# Reading a Nanobody Interface, One Substitution at a Time

## The target and its site

The target is 4a-hydroxytetrahydrobiopterin dehydratase from Planctomycetota, an enzyme that helps recycle the tetrahydrobiopterin cofactor. The sequence shown may be one domain of it.

Target sequence: MTERKRCKPCEGGVPKLTPAEAVEQGKETPLWEIDDESLAITRTFKCNRFTDAVELINKIAEIAEDQGHHPDLHLTGYRNLKVLLTTHAISGLSENDFIVAGDIDRVCGS

The binding site combines several surfaces. A strand, R43 to C47, runs through it and leads into N48. On one side lies a loop with L31 and E33; on another, a helix offers D52, E55 and L56. The chain's end, C108 to S110, completes the patch. The site therefore mixes greasy, charged and exposed backbone features.

The binder is a nanobody, a single domain that usually binds through three loops, CDR1 to CDR3. Residues are numbered sequentially along each chain.

Starting design: DVQLQASGGGSVQAGGSLRLSCVASQNIFSKDDSGWYRQVPGSQRERVALINVKFQTTAGSVEGRFTISRDNAKNSIYLQMNNLKPEDSAVYYCRADKRHEYWGQGTQVTVSS

Structure prediction before any mutation:
């Protein structure tokens, strides 16, 4: 079982992950897709019901508040949830994005 | 004791489709996480798809091409694989009940260019 990591404040002076670094980090979260420019990661869920999607959103919200790092949440078609993680302060990916992705995976795929 | 039987593998040309099936000896897919994994020799098994009572999801590398589904009346889960690529070649395993790690025997998928 992977040890849970804690997000750290990411100030604008810290460089974003390179594509190679993002791929390496993504090995621990293989269900997340790294975008073509390595600036964001996404994961999609096709939920059975609208209330299942809302419940998943609430679980993700708890993770995000606890870590202090928040994804974009896109609920469309009443049951399709797309979760997008990026670090706005550096206009790209940071370790925090992968930490939150891992927390989401543990709640959703455990 | 639960037994899982995976089937449906085979050889196919790139762009083709296959449907894998996993049948359980008992009703175990209806309540707990279930899924498909794949393994290339010398590598660790990687998760390909997950289904539970609330949602289904697939790995980013196969999103839009692979679909997991469940038929509780037949104690079965399925993996529909479309637009297959040579990098999808692997032994595919089904899994049930995360806590007990029930694994099916693998079924070989070979995709030729």
């Amino acid at each position: 079982m992977t040890e849970r990591k804690r997000c750290k404040p990411c100030e604008g002076g810290v460089p974003k992950l390179t594509p190679a670094e993002a791929v390496e980090q993504g090995k621990e979260t293989p269900l997340w897709e790294i975008d073509d420019e390595s600036l964001a990661i996404t994961r999609t869920f096709k939920c059975n019901r609208f209330t299942d999607a809302v419940e998943l959103i609430n679980k993700i919200a708890e993770i995000a508040e606890d870590q202090g790092h928040h994804p974009d949440l896109h609920l469309t078609g009443y049951r399709n949830l797309k979760v997008l993680l990026t670090t706005h302060a550096i206009s790209g990916l940071s370790e925090n994005d992968f930490i939150v992705a891992g927390d989401i995976d543990r709640v959703c795929g455990s | 004791d639960v037994q899982l039987q995976a089937s449906g593998g085979g050889s196919v040309q790139a762009g083709g489709s296959l449907r894998l099936s996993c049948v359980a000896s008992q009703n175990i897919f209806s309540k707990d996480d279930s899924g498909w994994y794949r393994q290339v020799p010398g590598s660790q098994r990687e998760r390909v798809a997950l289904i539970n009572v609330k949602f289904q999801t697939t790995a980013g590398s196969v999103e839009g091409r692979f679909t997991i589904s469940r038929d509780n009346a037949k104690n079965s889960i399925y993996l529909q694989m479309n637009n297959l690529k040579p990098e999808d070649s692997a032994v595919y395993y089904c899994r049930a009940d995360k806590r007990h790690e029930y694994w099916g025997q693998g079924t070989q998928v070979t995709v030729s260019s």

Both the structures and the binding verdicts below are computed, and no experiment stands behind them.

Each design changes the parent sequence, meaning the best design so far. Try to guess each answer before reading on.

## Where CDR1 and CDR2 meet the target

What might D33T/Q56S do? In CDR1, D33 only grazes the target's C108 and G109. In CDR2, Q56 pairs backbone to backbone with the target's K46.

The pair brings a predicted gain, so T33 and S56 enter the parent sequence. Both positions keep their earlier contacts, while the binder's L50 now packs against S110 and A59 lets go of L31. These small shifts don't clearly explain the gain, nor show which substitution matters more.

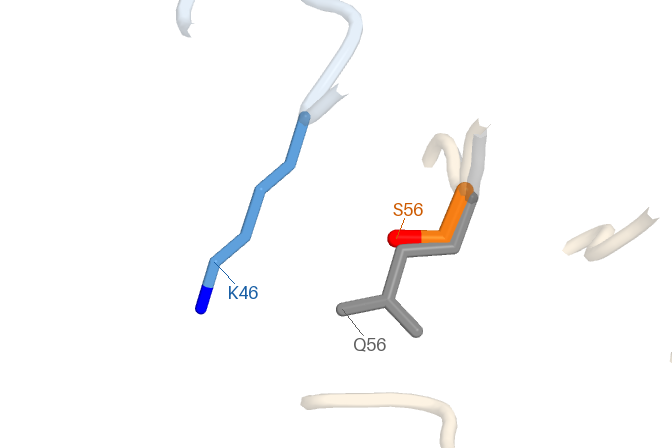
Q56S beside the target's K46, with the old side chain in gray, the new one in orange and the target in blue. These views use one predicted model apiece and draw its polar contacts as dashes; the text follows the consensus of the predictions, so the two can differ.

## CDR2 against the strand

F55 sits in CDR2, its ring packed against the target's F45, C47 and C108. Could a flexible, greasy methionine, F55M, do the same job?

Computed binding goes down sharply, and the parent sequence stands. The model finds no reliable placement for M55, so its contacts can't be read. One plausible reason is that methionine lacks the flat aromatic face that phenylalanine offers.

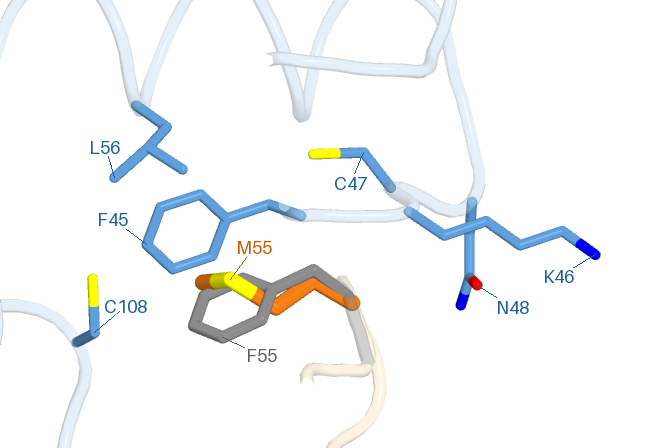
F55M near F45, K46, C47, N48, L56 and C108 of the target.

What if the same F55, with the same three partners, becomes an acid, F55D?

This design is predicted to bind much worse and is set aside. Again the pose can't be trusted. Aspartate is small and charged, which probably suits a greasy contact poorly.

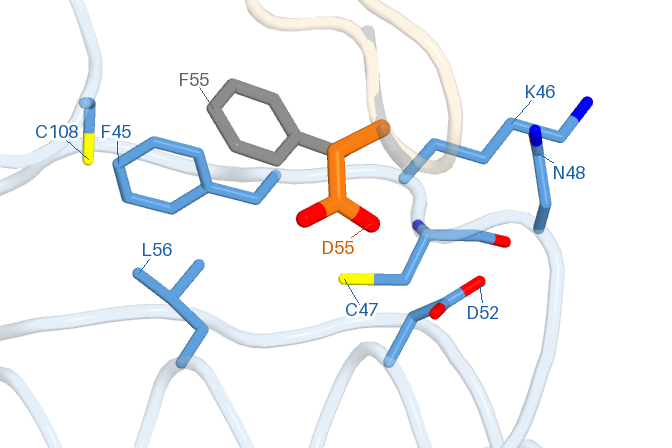
F55D laid onto the earlier design's pose, near F45, K46, C47, N48, D52, L56 and C108.

Two residues along, T57 hydrogen-bonds to R43 and to the backbone of T44, and packs on R43 and F45. Valine has a similar shape but no hydroxyl. Is T57V a fair swap?

The substitution is expected to reduce affinity by a wide margin, so T57 stays. V57 has no dependable modelled position, but its side chain can't form hydrogen bonds, which may be the cost.

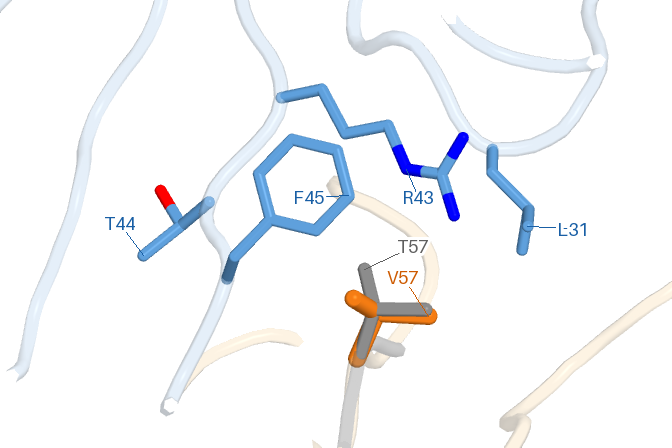
T57V near L31, R43, T44 and F45 of the target.

Back at F55, still resting on F45, C47 and C108, what would a larger aromatic ring do, as in F55W?

Computed binding goes up, and W55 is carried forward. It packs on the same three target residues. Around it, R47 of the binder reaches S110 and A59 regains L31, though T57 no longer packs on F45. Tryptophan's broader aromatic surface probably helps.

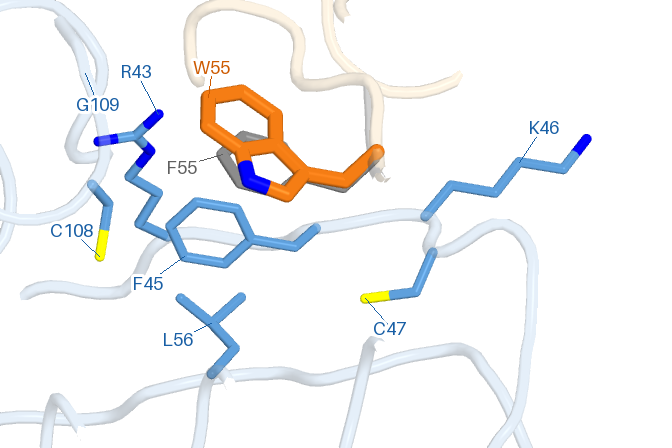
F55W near R43, F45, K46, C47, L56, C108 and G109 of the target.

With W55 in place, T57 still packs on R43 and hydrogen-bonds to it and to T44's backbone. Would a longer polar side chain, T57Q, hold on better?

It is predicted to bind worse, and the parent sequence keeps T57. Q57 does hydrogen-bond to R43 and to L31's backbone, and G60 of the binder adds a backbone hydrogen bond to E33. In exchange, R47 and L50 lose S110, and A59 loses L31. The longer side chain may disturb its neighbours.

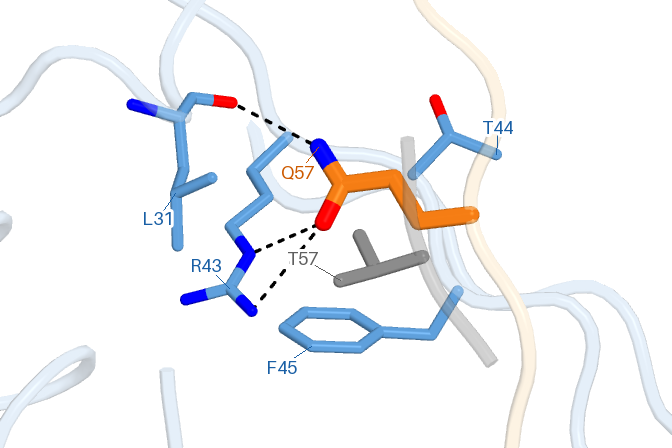
T57Q near L31, R43, T44 and F45 of the target.

W55 covers F45, C47 and C108. Does W55Y, a smaller aromatic ring with a hydroxyl, serve as well?

The answer is a large predicted loss, and W55 remains. Yet Y55 touches the same three residues and even adds a hydrogen bond to C108's backbone. T57 also regains F45, while R47 leaves S110. The contact list doesn't account for so large a drop; the smaller ring may be part of it.

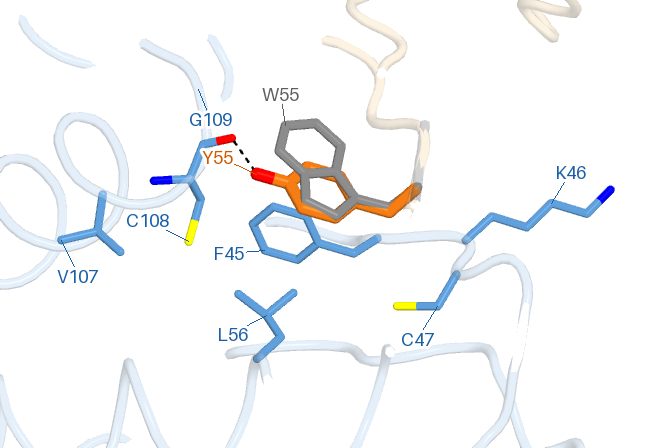
W55Y near F45, K46, C47, L56, V107, C108 and G109 of the target.

## Around the chain's end and K46

L50, in CDR2, packs on the target's S110, and S56 shares its backbone pairing with K46. What follows from trimming one and branching the other, L50A/S56V?

Computed binding falls steeply, so neither substitution is kept. A50 has no lasting contact with the target, and R47 also loses S110. V56 keeps its backbone pairing, and T33 gains a hydrogen bond to C108's backbone. Alanine is probably too short to replace leucine's contact, but valine's share of the loss can't be separated.

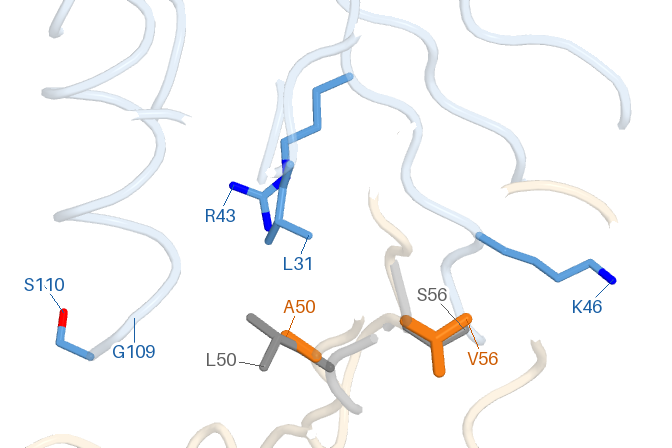
S56V and L50A near L31, R43, K46, G109 and S110 of the target.

Since S56 meets K46 through its backbone, does its side chain matter at all? Consider S56P.

A large loss is predicted, and S56 stays. The model gives P56 no trustworthy position. Proline is rigid and lacks the backbone N–H of other residues, so it may well upset the pairing with K46.

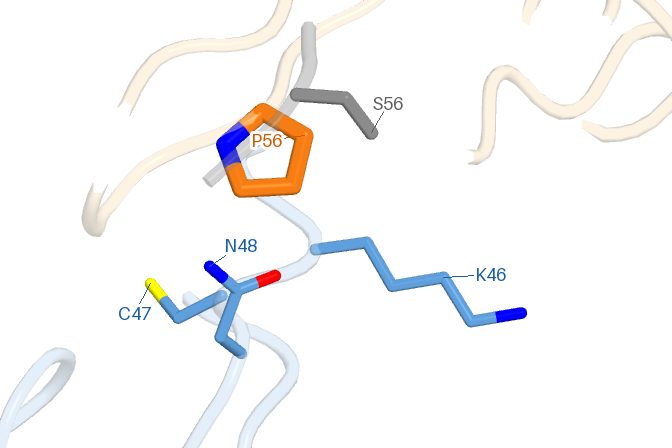
S56P near K46, C47 and N48 of the target.

T33 in CDR1 only brushes G109. Could T33N, with a side chain richer in hydrogen-bonding groups, grip the chain's end more firmly?

The grip appears, but the design is predicted to bind worse, and T33 is retained. N33 hydrogen-bonds to the backbones of C108 and G109, K98 of the binder also bonds to G109's backbone, and T57 packs on F45. Only R47's contact with S110 goes. The contacts don't explain the loss, a reminder that more hydrogen bonds need not mean a better score.

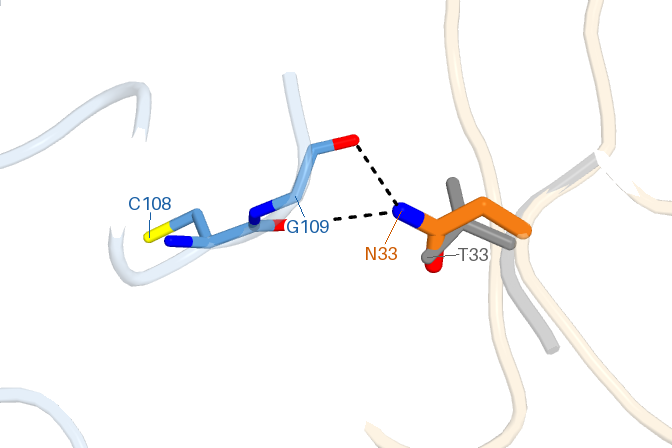
T33N near C108 and G109 of the target.

Might grease work where polarity did not? T33I/L50M changes T33, which brushes G109, and L50, which packs on S110.

Together they are expected to reduce affinity, and both are dropped. I33 now packs on S110, while M50 makes only fleeting contact with L31 and S110; T57 picks up F45. The weaker hold at position 50 may contribute, but the two effects can't be pulled apart.

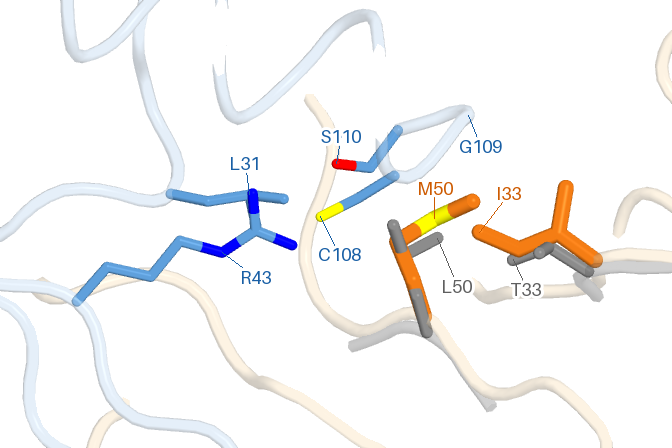
L50M and T33I near L31, R43, C108, G109 and S110 of the target.

## CDR2 across R43 and its neighbours

Now W55Y/T57E. W55 packs on F45, C47 and C108; T57 packs on R43 and hydrogen-bonds to it and to T44's backbone. Can an acid facing R43 make up for the smaller ring?

Computed binding drops heavily, and the parent sequence is unchanged. Neither new side chain has a reliable pose. W55Y alone already brought a large predicted loss, so this design says little about glutamate itself.

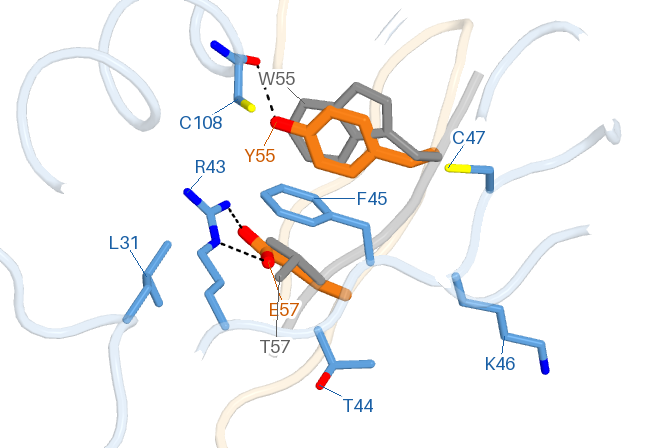
W55Y and T57E near L31, R43, T44, F45, K46, C47 and C108 of the target.

T57V failed beside F55. Does it fare differently beside W55, where T57 has the same hydrogen bonds to R43 and T44's backbone?

It doesn't: the predicted loss is again large, and T57 stays. V57 once more lacks a settled position. The result fits the earlier inference that a polar group is useful here.

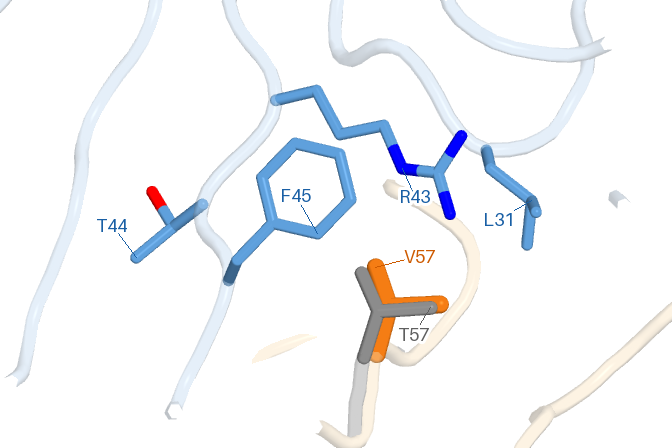
T57V, in the design carrying W55, near L31, R43, T44 and F45 of the target.

How about N52Y/S56D? N52 only skims the target's N48, while S56 pairs with K46 through its backbone.

The design is predicted to bind far worse, and neither substitution survives. Both new residues are placed without confidence, so the contacts offer no explanation and the blame can't be divided.

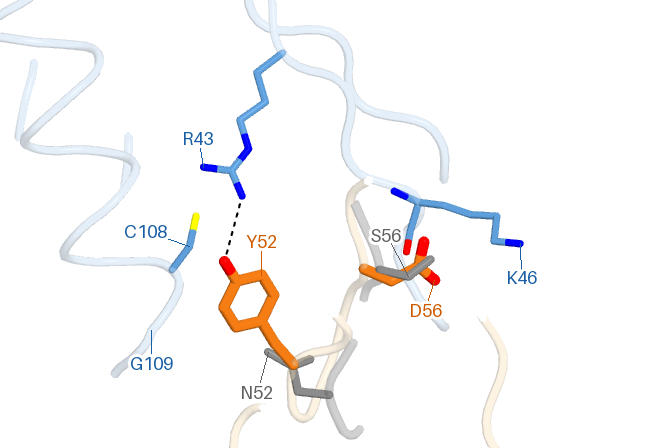
S56D and N52Y near R43, K46, C108 and G109 of the target.

T33S/T57L pairs a gentle change with a bolder one. T33 lightly touches G109; T57 holds R43 and T44's backbone. Which way does the balance tip?

Steeply down, by the computed score, so both threonines stay. Neither replacement has a dependable pose. Leucine can't hydrogen-bond through its side chain, a likely handicap, though serine's part remains unknown.

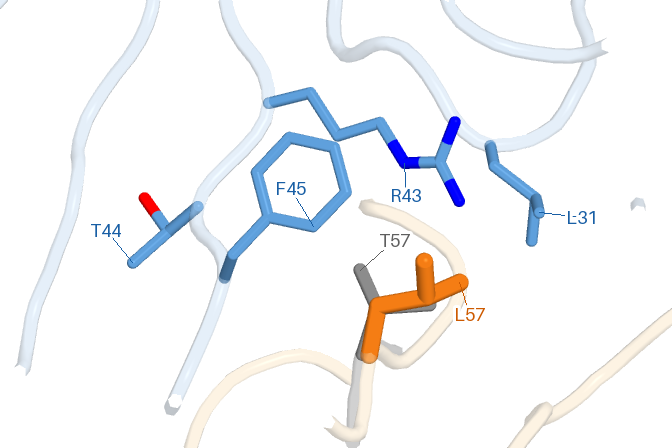
T57L near L31, R43, T44 and F45 of the target.

What if T57, with those same contacts to R43 and T44, becomes a short acid, T57D?

Computed binding goes up, and D57 joins the parent sequence. It forms a salt bridge with R43 in place of threonine's contacts. W55 gains a hydrogen bond to C108's backbone, and R47 gains one to L31's, although R47 also sits near the like-charged R43 and loses S110. A59 leaves L31 too. The opposite charge facing R43 is the likeliest source of the gain.

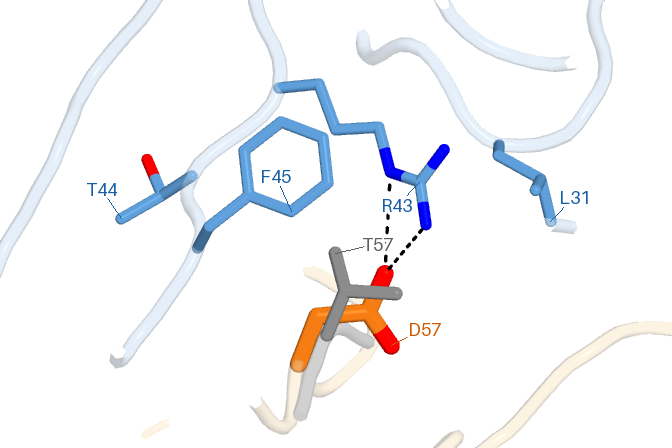
T57D near L31, R43, T44 and F45 of the target.

## CDR3 beside the chain's end

D97 lies in CDR3 and has no lasting contact with the target. Is it free to become a large aromatic, D97F?

A heavy predicted loss says otherwise, and D97 stays. F97 merely skims G109. Meanwhile L50 loses S110, and W55 packs on C108 but gives up its hydrogen bond to that residue's backbone. R47 also moves away from R43. The bulky ring may disturb better-placed neighbours.

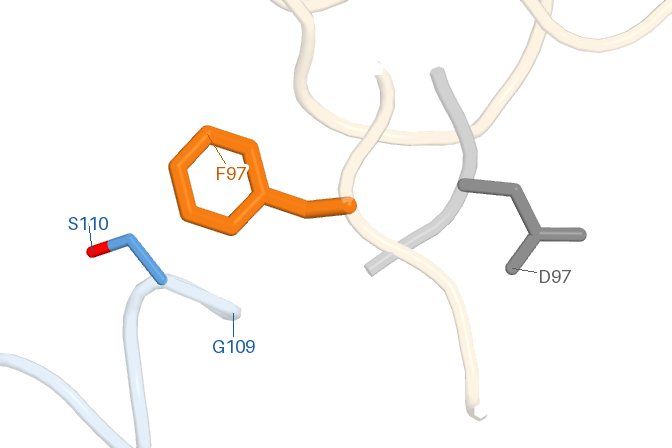
D97F near G109 and S110 of the target.

## CDR2 beside the acidic helix

K54 pairs backbone to backbone with N48, packs on D52 and forms a salt bridge with E55. Does K54H give up too much?

Computed binding hardly moves, and with no improvement K54 is kept. H54 preserves the backbone pairing and the packing, and exchanges the E55 salt bridge for a hydrogen bond to D52. That trade may explain the near balance.

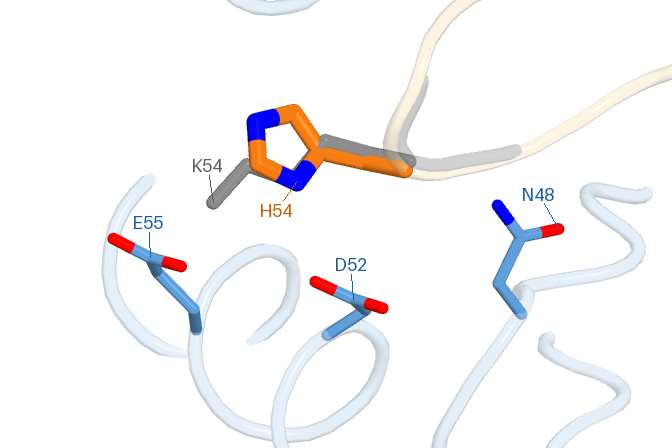
K54H near N48, D52 and E55 of the target.

Suppose K54H is joined by a change to D57, whose salt bridge holds R43: K54H/D57Q?

This is predicted to bind far worse, and the parent sequence is kept. H54 behaves as before. Q57 packs on L31 and R43 and hydrogen-bonds to R43 and to L31's backbone, while R47 loses its own bond to L31's backbone. Since K54H alone is nearly neutral, losing the charge at position 57 is the likelier culprit.

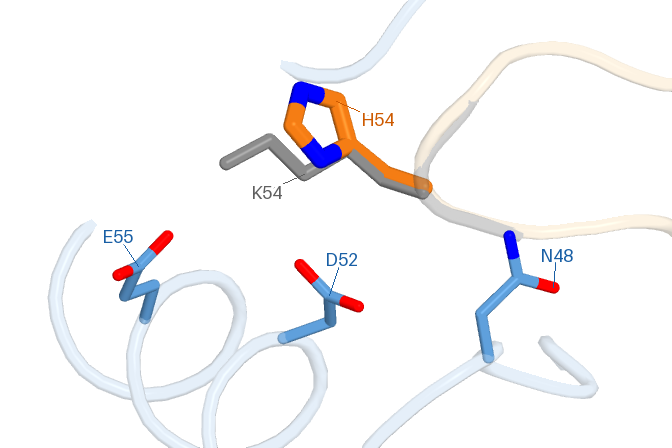
K54H, in the design that also carries D57Q, near N48, D52 and E55 of the target.

The best design overall therefore carries D33T/F55W/Q56S/T57D, and is predicted to bind far better than the starting one.

Final design: DVQLQASGGGSVQAGGSLRLSCVASQNIFSKDTSGWYRQVPGSQRERVALINVKWSDTAGSVEGRFTISRDNAKNSIYLQMNNLKPEDSAVYYCRADKRHEYWGQGTQVTVSS

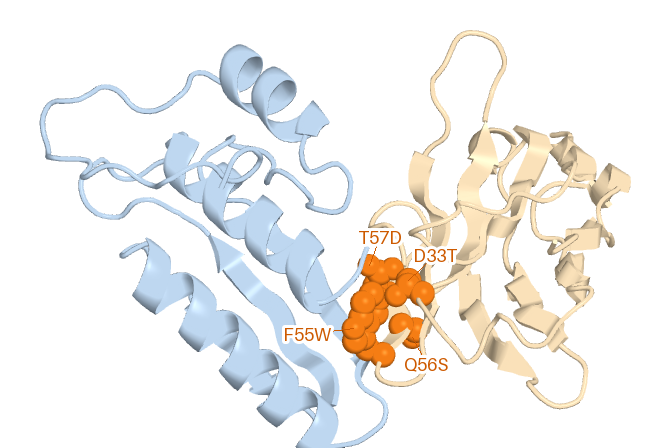
The whole final complex, with the target in pale blue, the binder in pale orange and the side chains that differ from the start as orange spheres.

## What this target wants from a binder

The predictions favor a CDR2 that lies along the strand, with positions 54 to 57 doing much of the work.

Position 55 wants a broad aromatic over F45, C47 and the chain's end. Tryptophan does better than phenylalanine; methionine and aspartate do much worse than phenylalanine, and tyrosine much worse than tryptophan, despite similar contacts.

Position 57 wants a short acid facing R43. Threonine is a workable second choice, glutamine is worse, and valine fails twice. Leucine and glutamate appear only in mixed designs, so their verdicts are less certain.

Position 56 works through its backbone. Serine is acceptable, and proline is best avoided; valine and aspartate were never tested alone. Position 54 accepts lysine or histidine beside the acidic helix.

At the edges, the predictions favor keeping leucine at 50, threonine at 33 and aspartate at 97. The evidence on 50 comes only from paired substitutions. At 33, asparagine adds hydrogen bonds and still scores worse; at 97, a bulky aromatic is the one thing tried, and it is costly.

The broader lesson is to match the surface, with a wide ring on grease and a negative charge on arginine, and to protect the backbone pairing. Counting contacts alone would miss several of these outcomes.